# Antibody edits against a Planctomycetota amidohydrolase

The target is an amidohydrolase from Planctomycetota, possibly just one domain of it.

Target sequence: MTITEKMAEVDDLLTHVWMVRTFLKHSEEAEEDEDLQKVHRMLYDYMHTLGVFWDKRDAEGYIGQASRKWHRLRNAKDQFVELQPEISTHMNFQMARRSLEQAVDKIGRLLGTVS

Starting antibody Fv, numbered sequentially along each chain: VH: QVQLVQSGAEVKKPGSSVKVSCKASGGSISKYLISWVRQAPGQGLEWMGWILQRYGEANYAQKFQGRVIITADESSNTAYMELNSLKSEDTAVYYCAKTHHRRRKEVGKIRMGWIDIWGQGTMVTVSS VL: DIVLTQTPLSLPVSLGDQASISCRSSQSLINVVGKNMFHWYLQKPGQSPKLLIYKASRRDSGVPDRFSGSGSGTDFTLKISRVEAEDLGVYFCSQNVRPTFATFGAGTKLELK

Co-folded model of the target and the binder:
């Protein structure tokens, strides 16, 4: 897999992270819960730092930055996994958790940062 | 950064009332679960009650039910605890405290957690 | 009512010692999602209490890693691996497994020998 192909696959997976972030940001639960606010902010911050590299087609910069900040993305995912059953058992929250887990785990494998 | 600043020390006579204020900075008091905890001289901590103004909810420990009134005013960003019919055993330092909370929309119940931030305390002395 | 019993009530130490404080609950403190709703606070002389450990084992931000909490259900322990002067004061355990109210232990005074 070329570094350009790796950038494209990571960015595709981040579309799922973006959808989860957007769902959380606009939820009533996030307006009420400081921990959930932190989660969706951490997700936004991770993706925001990659935008400039994507726009410039800088695959080395993109993957470098995604790898340097990987722990922040994983921490956001781990926090949401714990929070979800405490905040809501509604199917929308369950699916958001599963989607985030799957996307973040796959990104981690592509970056070579998962065990 | 959230801070809680309480009103100054008070000396009261038995049978009177006291109202302690707790002003928040760095955030809106209406969104916080504000607990009140007291500590008699040389003794431990005793939970009195809490308010979460955004949802119009308050809870009181059974020991204080009927004597304590906990309120909040969003316009001044201040919470209040009023304790009536004071006795000498009410002599204590009174703390307001920002308390972690969780609300699950489907049930509409508020769950209190641990205390994040404490005010500096207000000494209330009830002279007999 | 849920009663928290702390032992010891007074713990004399020398600086550099390991310290261990216990808190036992009359009822299980595990909530409906399987988390221990049990916490530790430190009150230094002349100060307000401050959070040390929440949910039995999680250090609050800025708490040194020489503090560790353990236990589950009814029995909980706070350990300090190497006591420093700034650690002296009264340690309180607390629970809020029932979501509308809290109780506190009587406190353990950590003091120099």
């Amino acid at each position: 897999m070329t570094i350009t192909e790796k950038m494209a696959e990571v960015d595709d997976l981040l579309t799922h992270v973006w959808m989860v972030r957007t769902f959380l940001k606009h939820s009533e639960e996030a307006e009420e819960d400081e921990d959930l606010q932190k989660v969706h902010r951490m997700l936004y911050d991770y993706m925001h730092t990659l935008g400039v590299f994507w726009d410039k087609r800088d695959a080395e910069g993109y993957i470098g930055q995604a790898s340097r900040k990987w722990h922040r993305l994983r921490n956001a995912k781990d926090q949401f996994v714990e929070l979800q059953p405490e905040i809501s058992t509604h199917m929308n929250f369950q699916m958001a958790r599963r989607s985030l887990e799957q996307a973040v785990d796959k990104i981690g494998r592509l970056l070579g940062t998962v065990s | 950064q959230v801070q809680l600043v309480q009103s100054g020390a008070e000396v009261k006579k038995p049978g009177s009332s006291v109202k302690v204020s707790c002003k928040a900075s760095g955030g809106s008091i209406s969104k916080y679960l504000i607990s009140w905890v007291r500590q008699a001289p040389g003794q431990g901590l005793e939970w009195m009650g809490w308010i979460l103004q955004r949802y119009g909810e308050a809870n009181y420990a059974q020991k204080f039910q009927g004597r304590v009134i906990i309120t909040a005013d969003e316009s001044s960003n201040t919470a209040y605890m009023e304790l009536n019919s004071l006795k000498s055993e009410d002599t204590a330092v009174y703390y307001c405290a920002k308390t972690h909370h969780r609300r699950r929309k489907e049930v509409g119940k508020i769950r209190m957690g641990w205390i994040d931030i404490w005010g500096q305390g207000t000494m209330v002395t009830v002279s007999s | 009512d849920i009663v928290l019993t702390q032992t010891p009530l007074s713990l004399p130490v020398s600086l550099g010692d390991q310290a261990s404080i216990s808190c036992r609950s009359s009822q299980s403190l595990i909530n409906v999602v399987g988390k221990n709703m049990f916490h530790w606070y430190l009150q230094k002389p002349g100060q307000s209490p401050k959070l040390l450990i929440y949910k039995a084992s999680r250090r609050d931000s800025g708490v040194p890693d020489r503090f560790s909490g353990s236990g589950s259900g009814t029995d909980f322990t706070l350990k300090i691996s190497r006591v420093e002067a700034e650690d002296l004061g009264v340690y309180f355990c607390s629970q809020n497994v029932r979501p509308t109210f809290a109780t506190f232990g009587a406190g353990t005074k950590l003091e120099l020998k």

All structures and binding effects here are computed, not measured, and may be mistaken.

## The middle of CDR-H3

What happens when heavy Arg103 is changed to Glu? The mutant is predicted to bind far more weakly than the starting design, which remains the baseline. Arg103 forms a salt bridge with target Glu32, while the Glu mutant has no reliable pose. The edit would put a negative charge beside an acidic stretch of target helix, so repulsion is a likely cause.

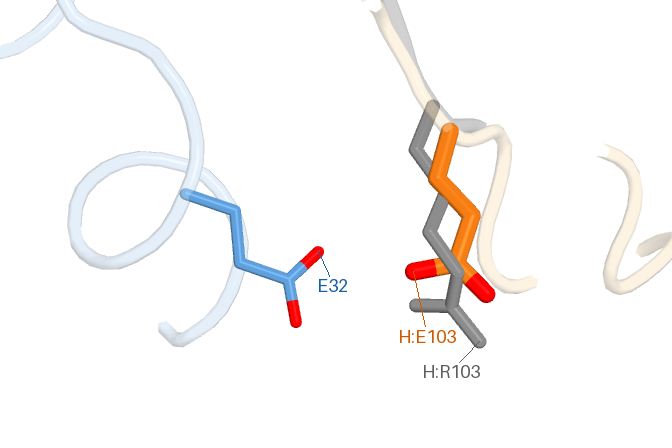
Heavy Arg103 to Glu beside target Glu32, with the old side chain gray, the new one orange and the target blue. Here and below, any dashes link polar atoms that lie close in one sampled model; the text follows the consensus of the predictions, so the two can differ.

How do heavy Arg102 to Trp, heavy Glu106 to Gln and light Arg58 to His fare together? They make a much poorer predicted binder and are discarded. In the baseline, Arg102 forms salt bridges with target Asp33, Asp35 and Glu86 and rests against Glu86 and Ile87. Heavy Glu106 hydrogen-bonds to target Ser88 and the His90 backbone, and light Arg58 pairs with target Glu82. The mutant cannot be placed with confidence. Putting a bulky, neutral ring among those carboxylates looks costly, but no single edit can be blamed.

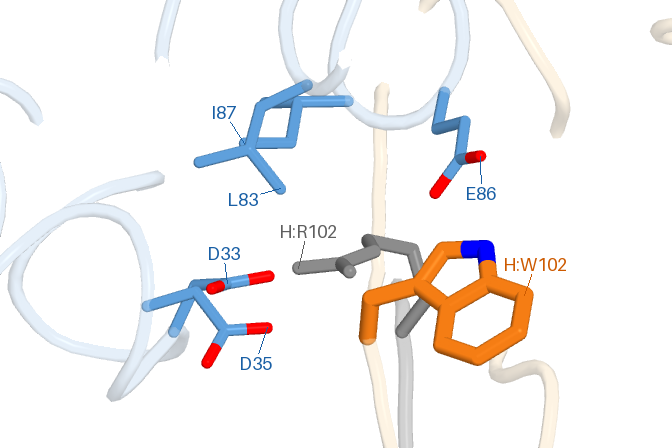
Heavy Arg102 to Trp, laid onto the earlier pose, with target Asp33, Asp35, Leu83, Glu86 and Ile87.

## CDR-H2 and the CDR-H3 loop

What about heavy Tyr55 to Met in CDR-H2, with heavy His100 to Lys and Lys105 to His in CDR-H3? Predicted binding is about the same, so the baseline stays. Met55 still lies against target Glu32 but lacks the tyrosine's hydrogen bond. Lys100 replaces a hydrogen bond to target Asp35 with salt bridges to Glu34 and Asp35. His105 gives up the salt bridge to target Glu28, instead touching Glu29, hydrogen-bonding to Glu32 and making a backbone-to-backbone hydrogen bond with Ile87. Heavy Glu106 also gains contact with target Thr89. These gains and losses may simply cancel.

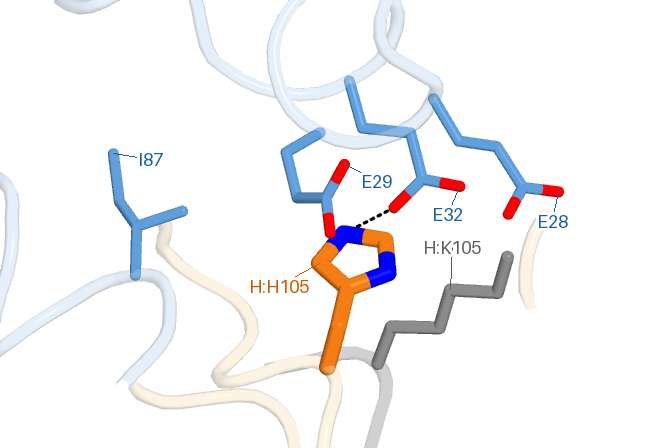
Heavy Lys105 to His with target Glu28, Glu29, Glu32 and Ile87.

Does heavy Lys105 to Arg make a difference alone? The mutant is an equivalent predicted binder and is not kept. Arginine preserves the salt bridge to target Glu28 and adds packing against Glu28 and Glu29, while heavy Glu106 again reaches target Thr89. The charge is unchanged, and the extra contacts bring no evident benefit.

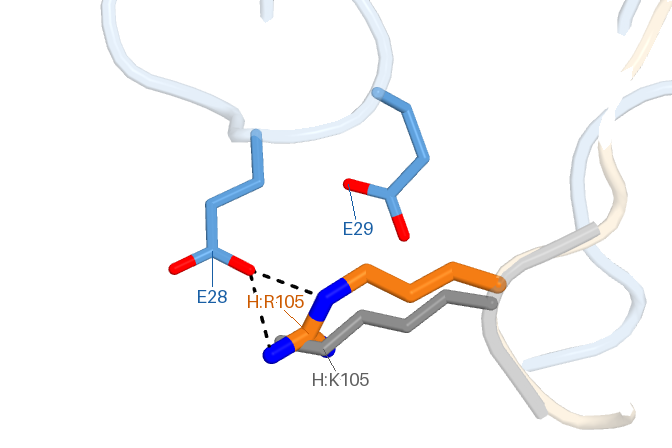
Heavy Lys105 to Arg with target Glu28 and Glu29.

What does heavy Arg54 to Ser do in CDR-H2? This mutant is predicted to bind more weakly, and the baseline holds. Arg54 lies against target Glu31 and forms a salt bridge with it, whereas the short, neutral serine makes no lasting contact. Heavy Arg104 gains packing on target Ile87, but that apparently cannot replace the lost reach and charge.

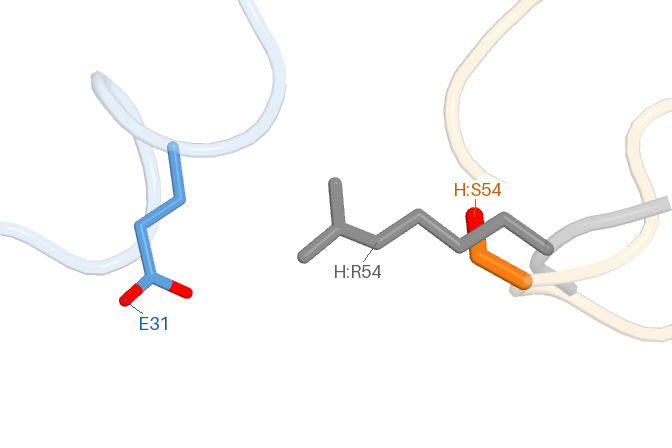
Heavy Arg54 to Ser with target Glu31.

How does the antibody respond to heavy Glu106 to Arg? It becomes a poorer predicted binder, so the edit is dropped. Glu106 sits against target Ser88 and hydrogen-bonds to it and to the His90 backbone; with arginine, the pose is uncertain. This patch is a polar loop, unlike the acidic helices nearby. A carboxylate accepts hydrogen bonds while arginine mainly donates them, which may explain the mismatch.

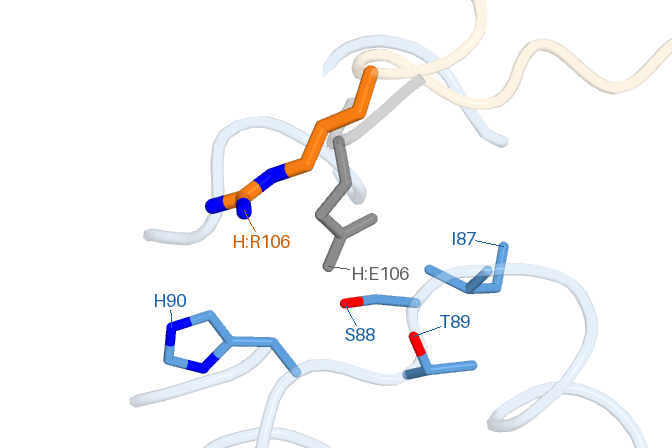
Heavy Glu106 to Arg with target Ile87, Ser88, Thr89 and His90.

And next door, what comes of heavy Lys105 to Asp? The mutant is predicted to bind more weakly than the baseline and is set aside. Aspartate cannot keep the lysine's salt bridge to target Glu28, and no dependable pose emerges. Since both arginine and, alongside other edits, histidine are tolerated here, the trouble is probably a negative charge near target Glu28 and Glu29.

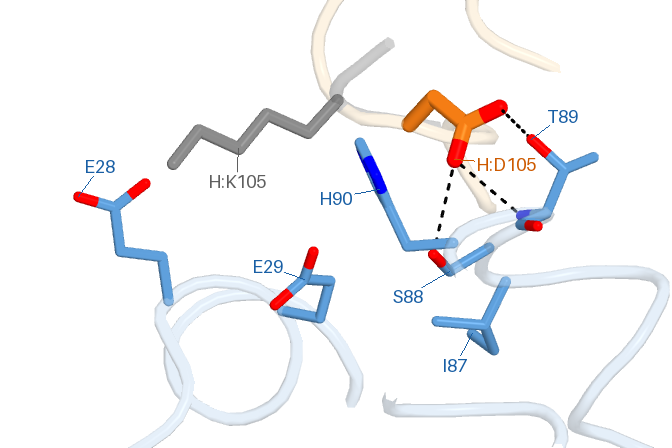
Heavy Lys105 to Asp with target Glu28, Glu29, Ile87, Ser88, Thr89 and His90.

## CDR-L1 and the heavy-chain loops

What is the effect of light Val33 to Tyr in CDR-L1? The mutant is predicted to bind far more tightly and becomes the new baseline. Valine touches only target Glu86, while tyrosine covers both Pro85 and Glu86. Aromatic rings often sit well against proline, and the larger side chain plausibly buries more of this helix surface. No new salt bridge is involved.

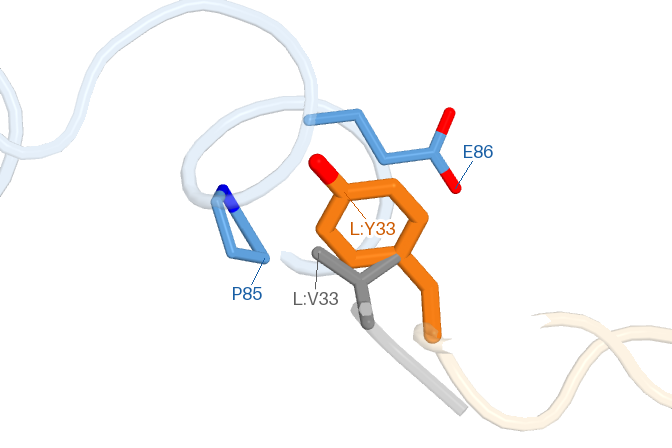
Light Val33 to Tyr with target Pro85 and Glu86.

Does heavy Asp116 to Asn, at the base of CDR-H3, matter? Predicted binding hardly changes, and the Tyr33 baseline stands. Asp116 lies close to the like charge of target Glu34, and the neutral asparagine makes no persistent target contact. Removing that repulsion brings no clear gain, which suggests it is mild.

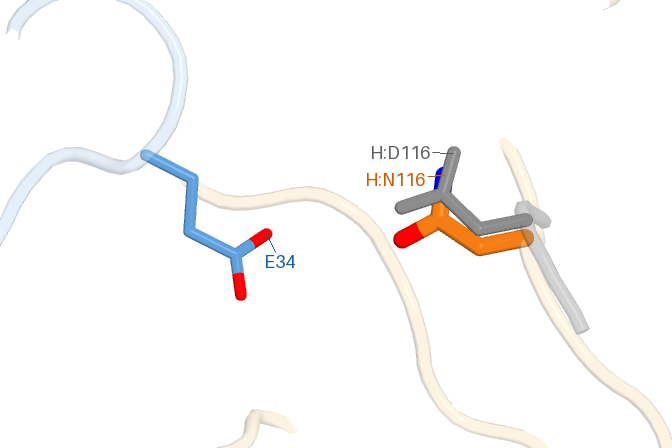
Heavy Asp116 to Asn with target Glu34.

What follows from combining heavy Tyr55 to Arg, His101 to Lys and Lys105 to Arg? The result is a better predicted binder, and all three edits join light Tyr33 in the baseline. Arg55 forms a salt bridge with target Glu32, replacing the tyrosine's hydrogen bond and packing. His101 only grazes target Glu32 and Asp33, but Lys101 hydrogen-bonds to the Glu32 backbone. At position 105, the salt bridge moves from target Glu28 to Glu29, and the backbone bonds to that of Ile87. Heavy Glu106 also gains target Thr89, and light Lys35 gains a salt bridge to target Glu82.

More positive charge facing an acidic helix is a reasonable explanation. Arg105 alone makes no difference in the starting design, but the contribution of each edit here is unresolved.

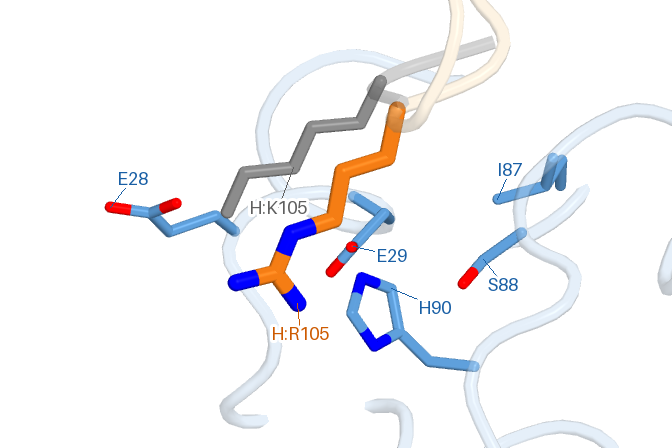
Heavy Lys105 to Arg with target Glu28, Glu29, Ile87, Ser88 and His90.

Where does light Lys35 to His, in CDR-L1, leave the design? It is predicted to bind about as tightly as the baseline, which is retained. Both side chains rest against target Glu82, but histidine trades the salt bridge there for a hydrogen bond to Glu86. Light Lys55 and Arg58 also pair with that glutamate, which may make this bridge dispensable.

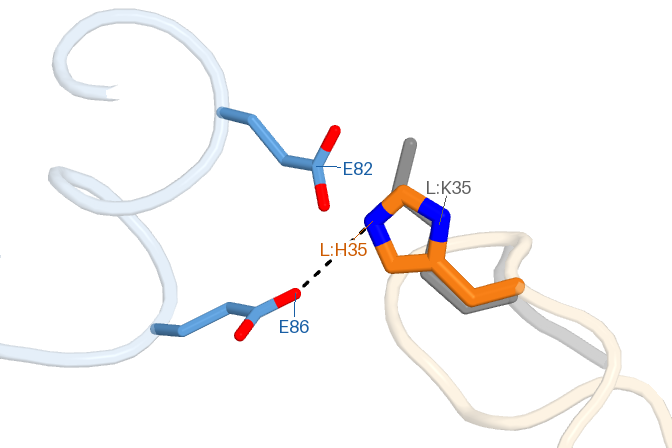
Light Lys35 to His with target Glu82 and Glu86.

## Along CDR-H3

How does heavy Arg103 to Ile compare? The mutant is neither a better nor a poorer predicted binder, and it is not carried forward. The salt bridge to target Glu32 disappears, and isoleucine only brushes Glu32, Glu86 and Ile87. Heavy Arg102 gains packing on target Ile87, while heavy Arg104 loses its packing on target Glu86 and light Lys35 loses its salt bridge. In this baseline heavy Arg55 also pairs with target Glu32, perhaps covering the loss. The result fits the idea that glutamate at 103 does its harm through repulsion.

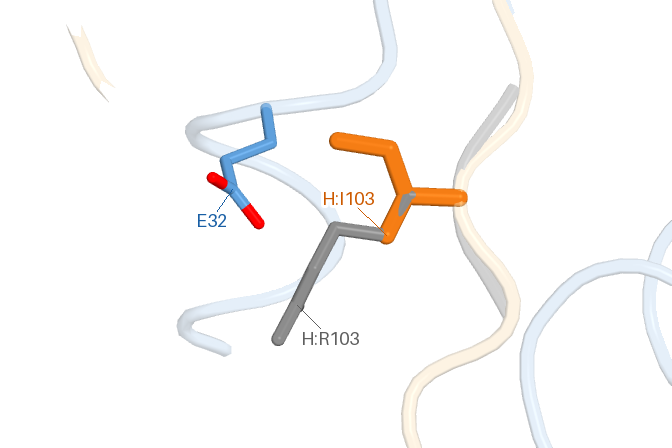
Heavy Arg103 to Ile with target Glu32.

What if heavy Arg103 to Ile comes with heavy His100 to Lys and Trp114 to Ser? This mutant is predicted to bind much more weakly, so the baseline is unchanged. The pose shifts, and Lys100 only skims target Glu34 and Asp35, losing the histidine's hydrogen bond to Asp35. Ile103 lies against target Glu32 without a salt bridge. Neither Trp114 nor its replacement makes steady contact with the target.

Because the other two edits each appear in mutants with unchanged predicted binding, one suspicion is that Trp114 supports the loop's shape. It is never edited alone, however, and the combination could be responsible.

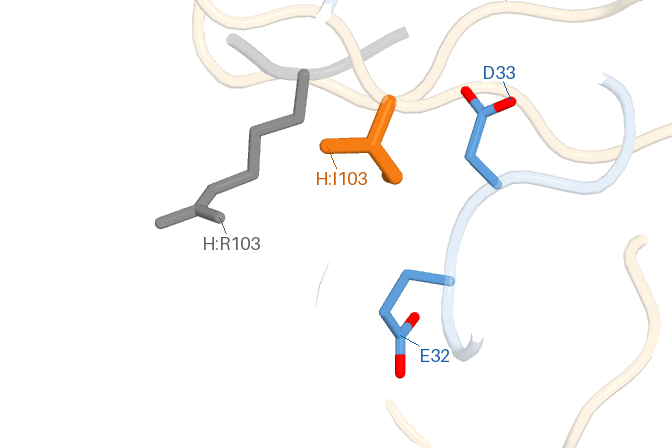
Heavy Arg103 to Ile with target Glu32 and Asp33.

What does heavy Glu106 to Ser bring? A poorer predicted binder results, and the edit is rejected. In this baseline, Glu106 packs against and hydrogen-bonds to target Ser88 and Thr89, and also bonds to the backbones of Thr89 and His90. Serine holds none of these contacts, probably because it is too short. Together with the arginine mutant, this suggests the position needs both reach and the ability to accept hydrogen bonds.

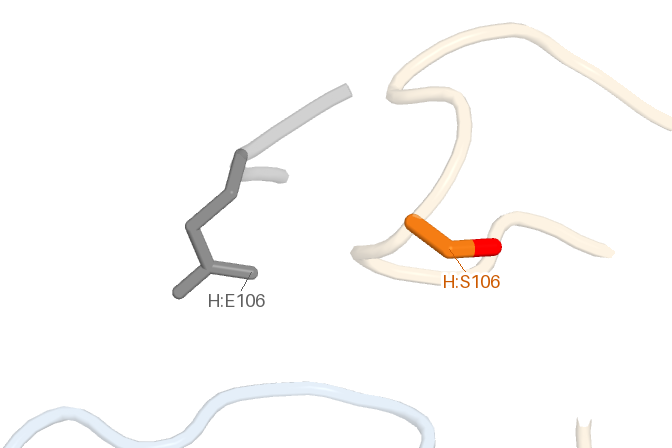
Heavy Glu106 to Ser, with the old binder laid onto the new pose and no target residue near enough to draw.

## The whole interface

The best design carries light Val33 to Tyr and heavy Tyr55 to Arg, His101 to Lys and Lys105 to Arg. It is predicted to bind far more tightly than the start, with a confidently modelled interface.

Final sequence: VH: QVQLVQSGAEVKKPGSSVKVSCKASGGSISKYLISWVRQAPGQGLEWMGWILQRRGEANYAQKFQGRVIITADESSNTAYMELNSLKSEDTAVYYCAKTHKRRRREVGKIRMGWIDIWGQGTMVTVSS VL: DIVLTQTPLSLPVSLGDQASISCRSSQSLINVYGKNMFHWYLQKPGQSPKLLIYKASRRDSGVPDRFSGSGSGTDFTLKISRVEAEDLGVYFCSQNVRPTFATFGAGTKLELK

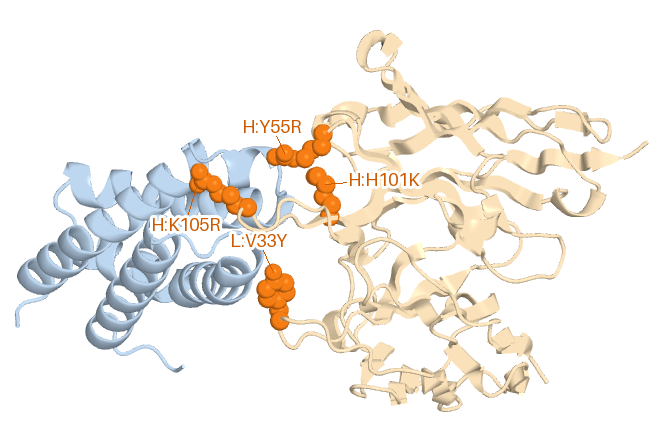
The final complex, with the target pale blue, the binder pale orange and the side chains that differ from the start as orange spheres.

The predictions favor a mostly positive binder against this acidic surface. Heavy Arg55, Lys98, His100, Lys101, Arg103 and Arg105 line the target stretch from Glu29 to Asp35. Heavy Arg102 links target Asp33 and Asp35 to Glu86, and light Lys35, Lys55 and Arg58 surround target Glu82. Not every charge is needed, since heavy 103 tolerates isoleucine and light 35 tolerates histidine.

Two sites call for different chemistry. The predictions favor tyrosine at light 33, covering target Pro85 and Glu86, and glutamate at heavy 106, hydrogen-bonding to the target loop from Ser88 to His90.

They argue against acidic side chains at heavy 103 or 105, and against arginine or serine at heavy 106. Serine at heavy 54 is also disfavored in the starting design, although Arg54 is not among the final contacts. Heavy Arg102, heavy Trp114 and light Arg58 are safest left alone, though the evidence for each comes only from combined edits.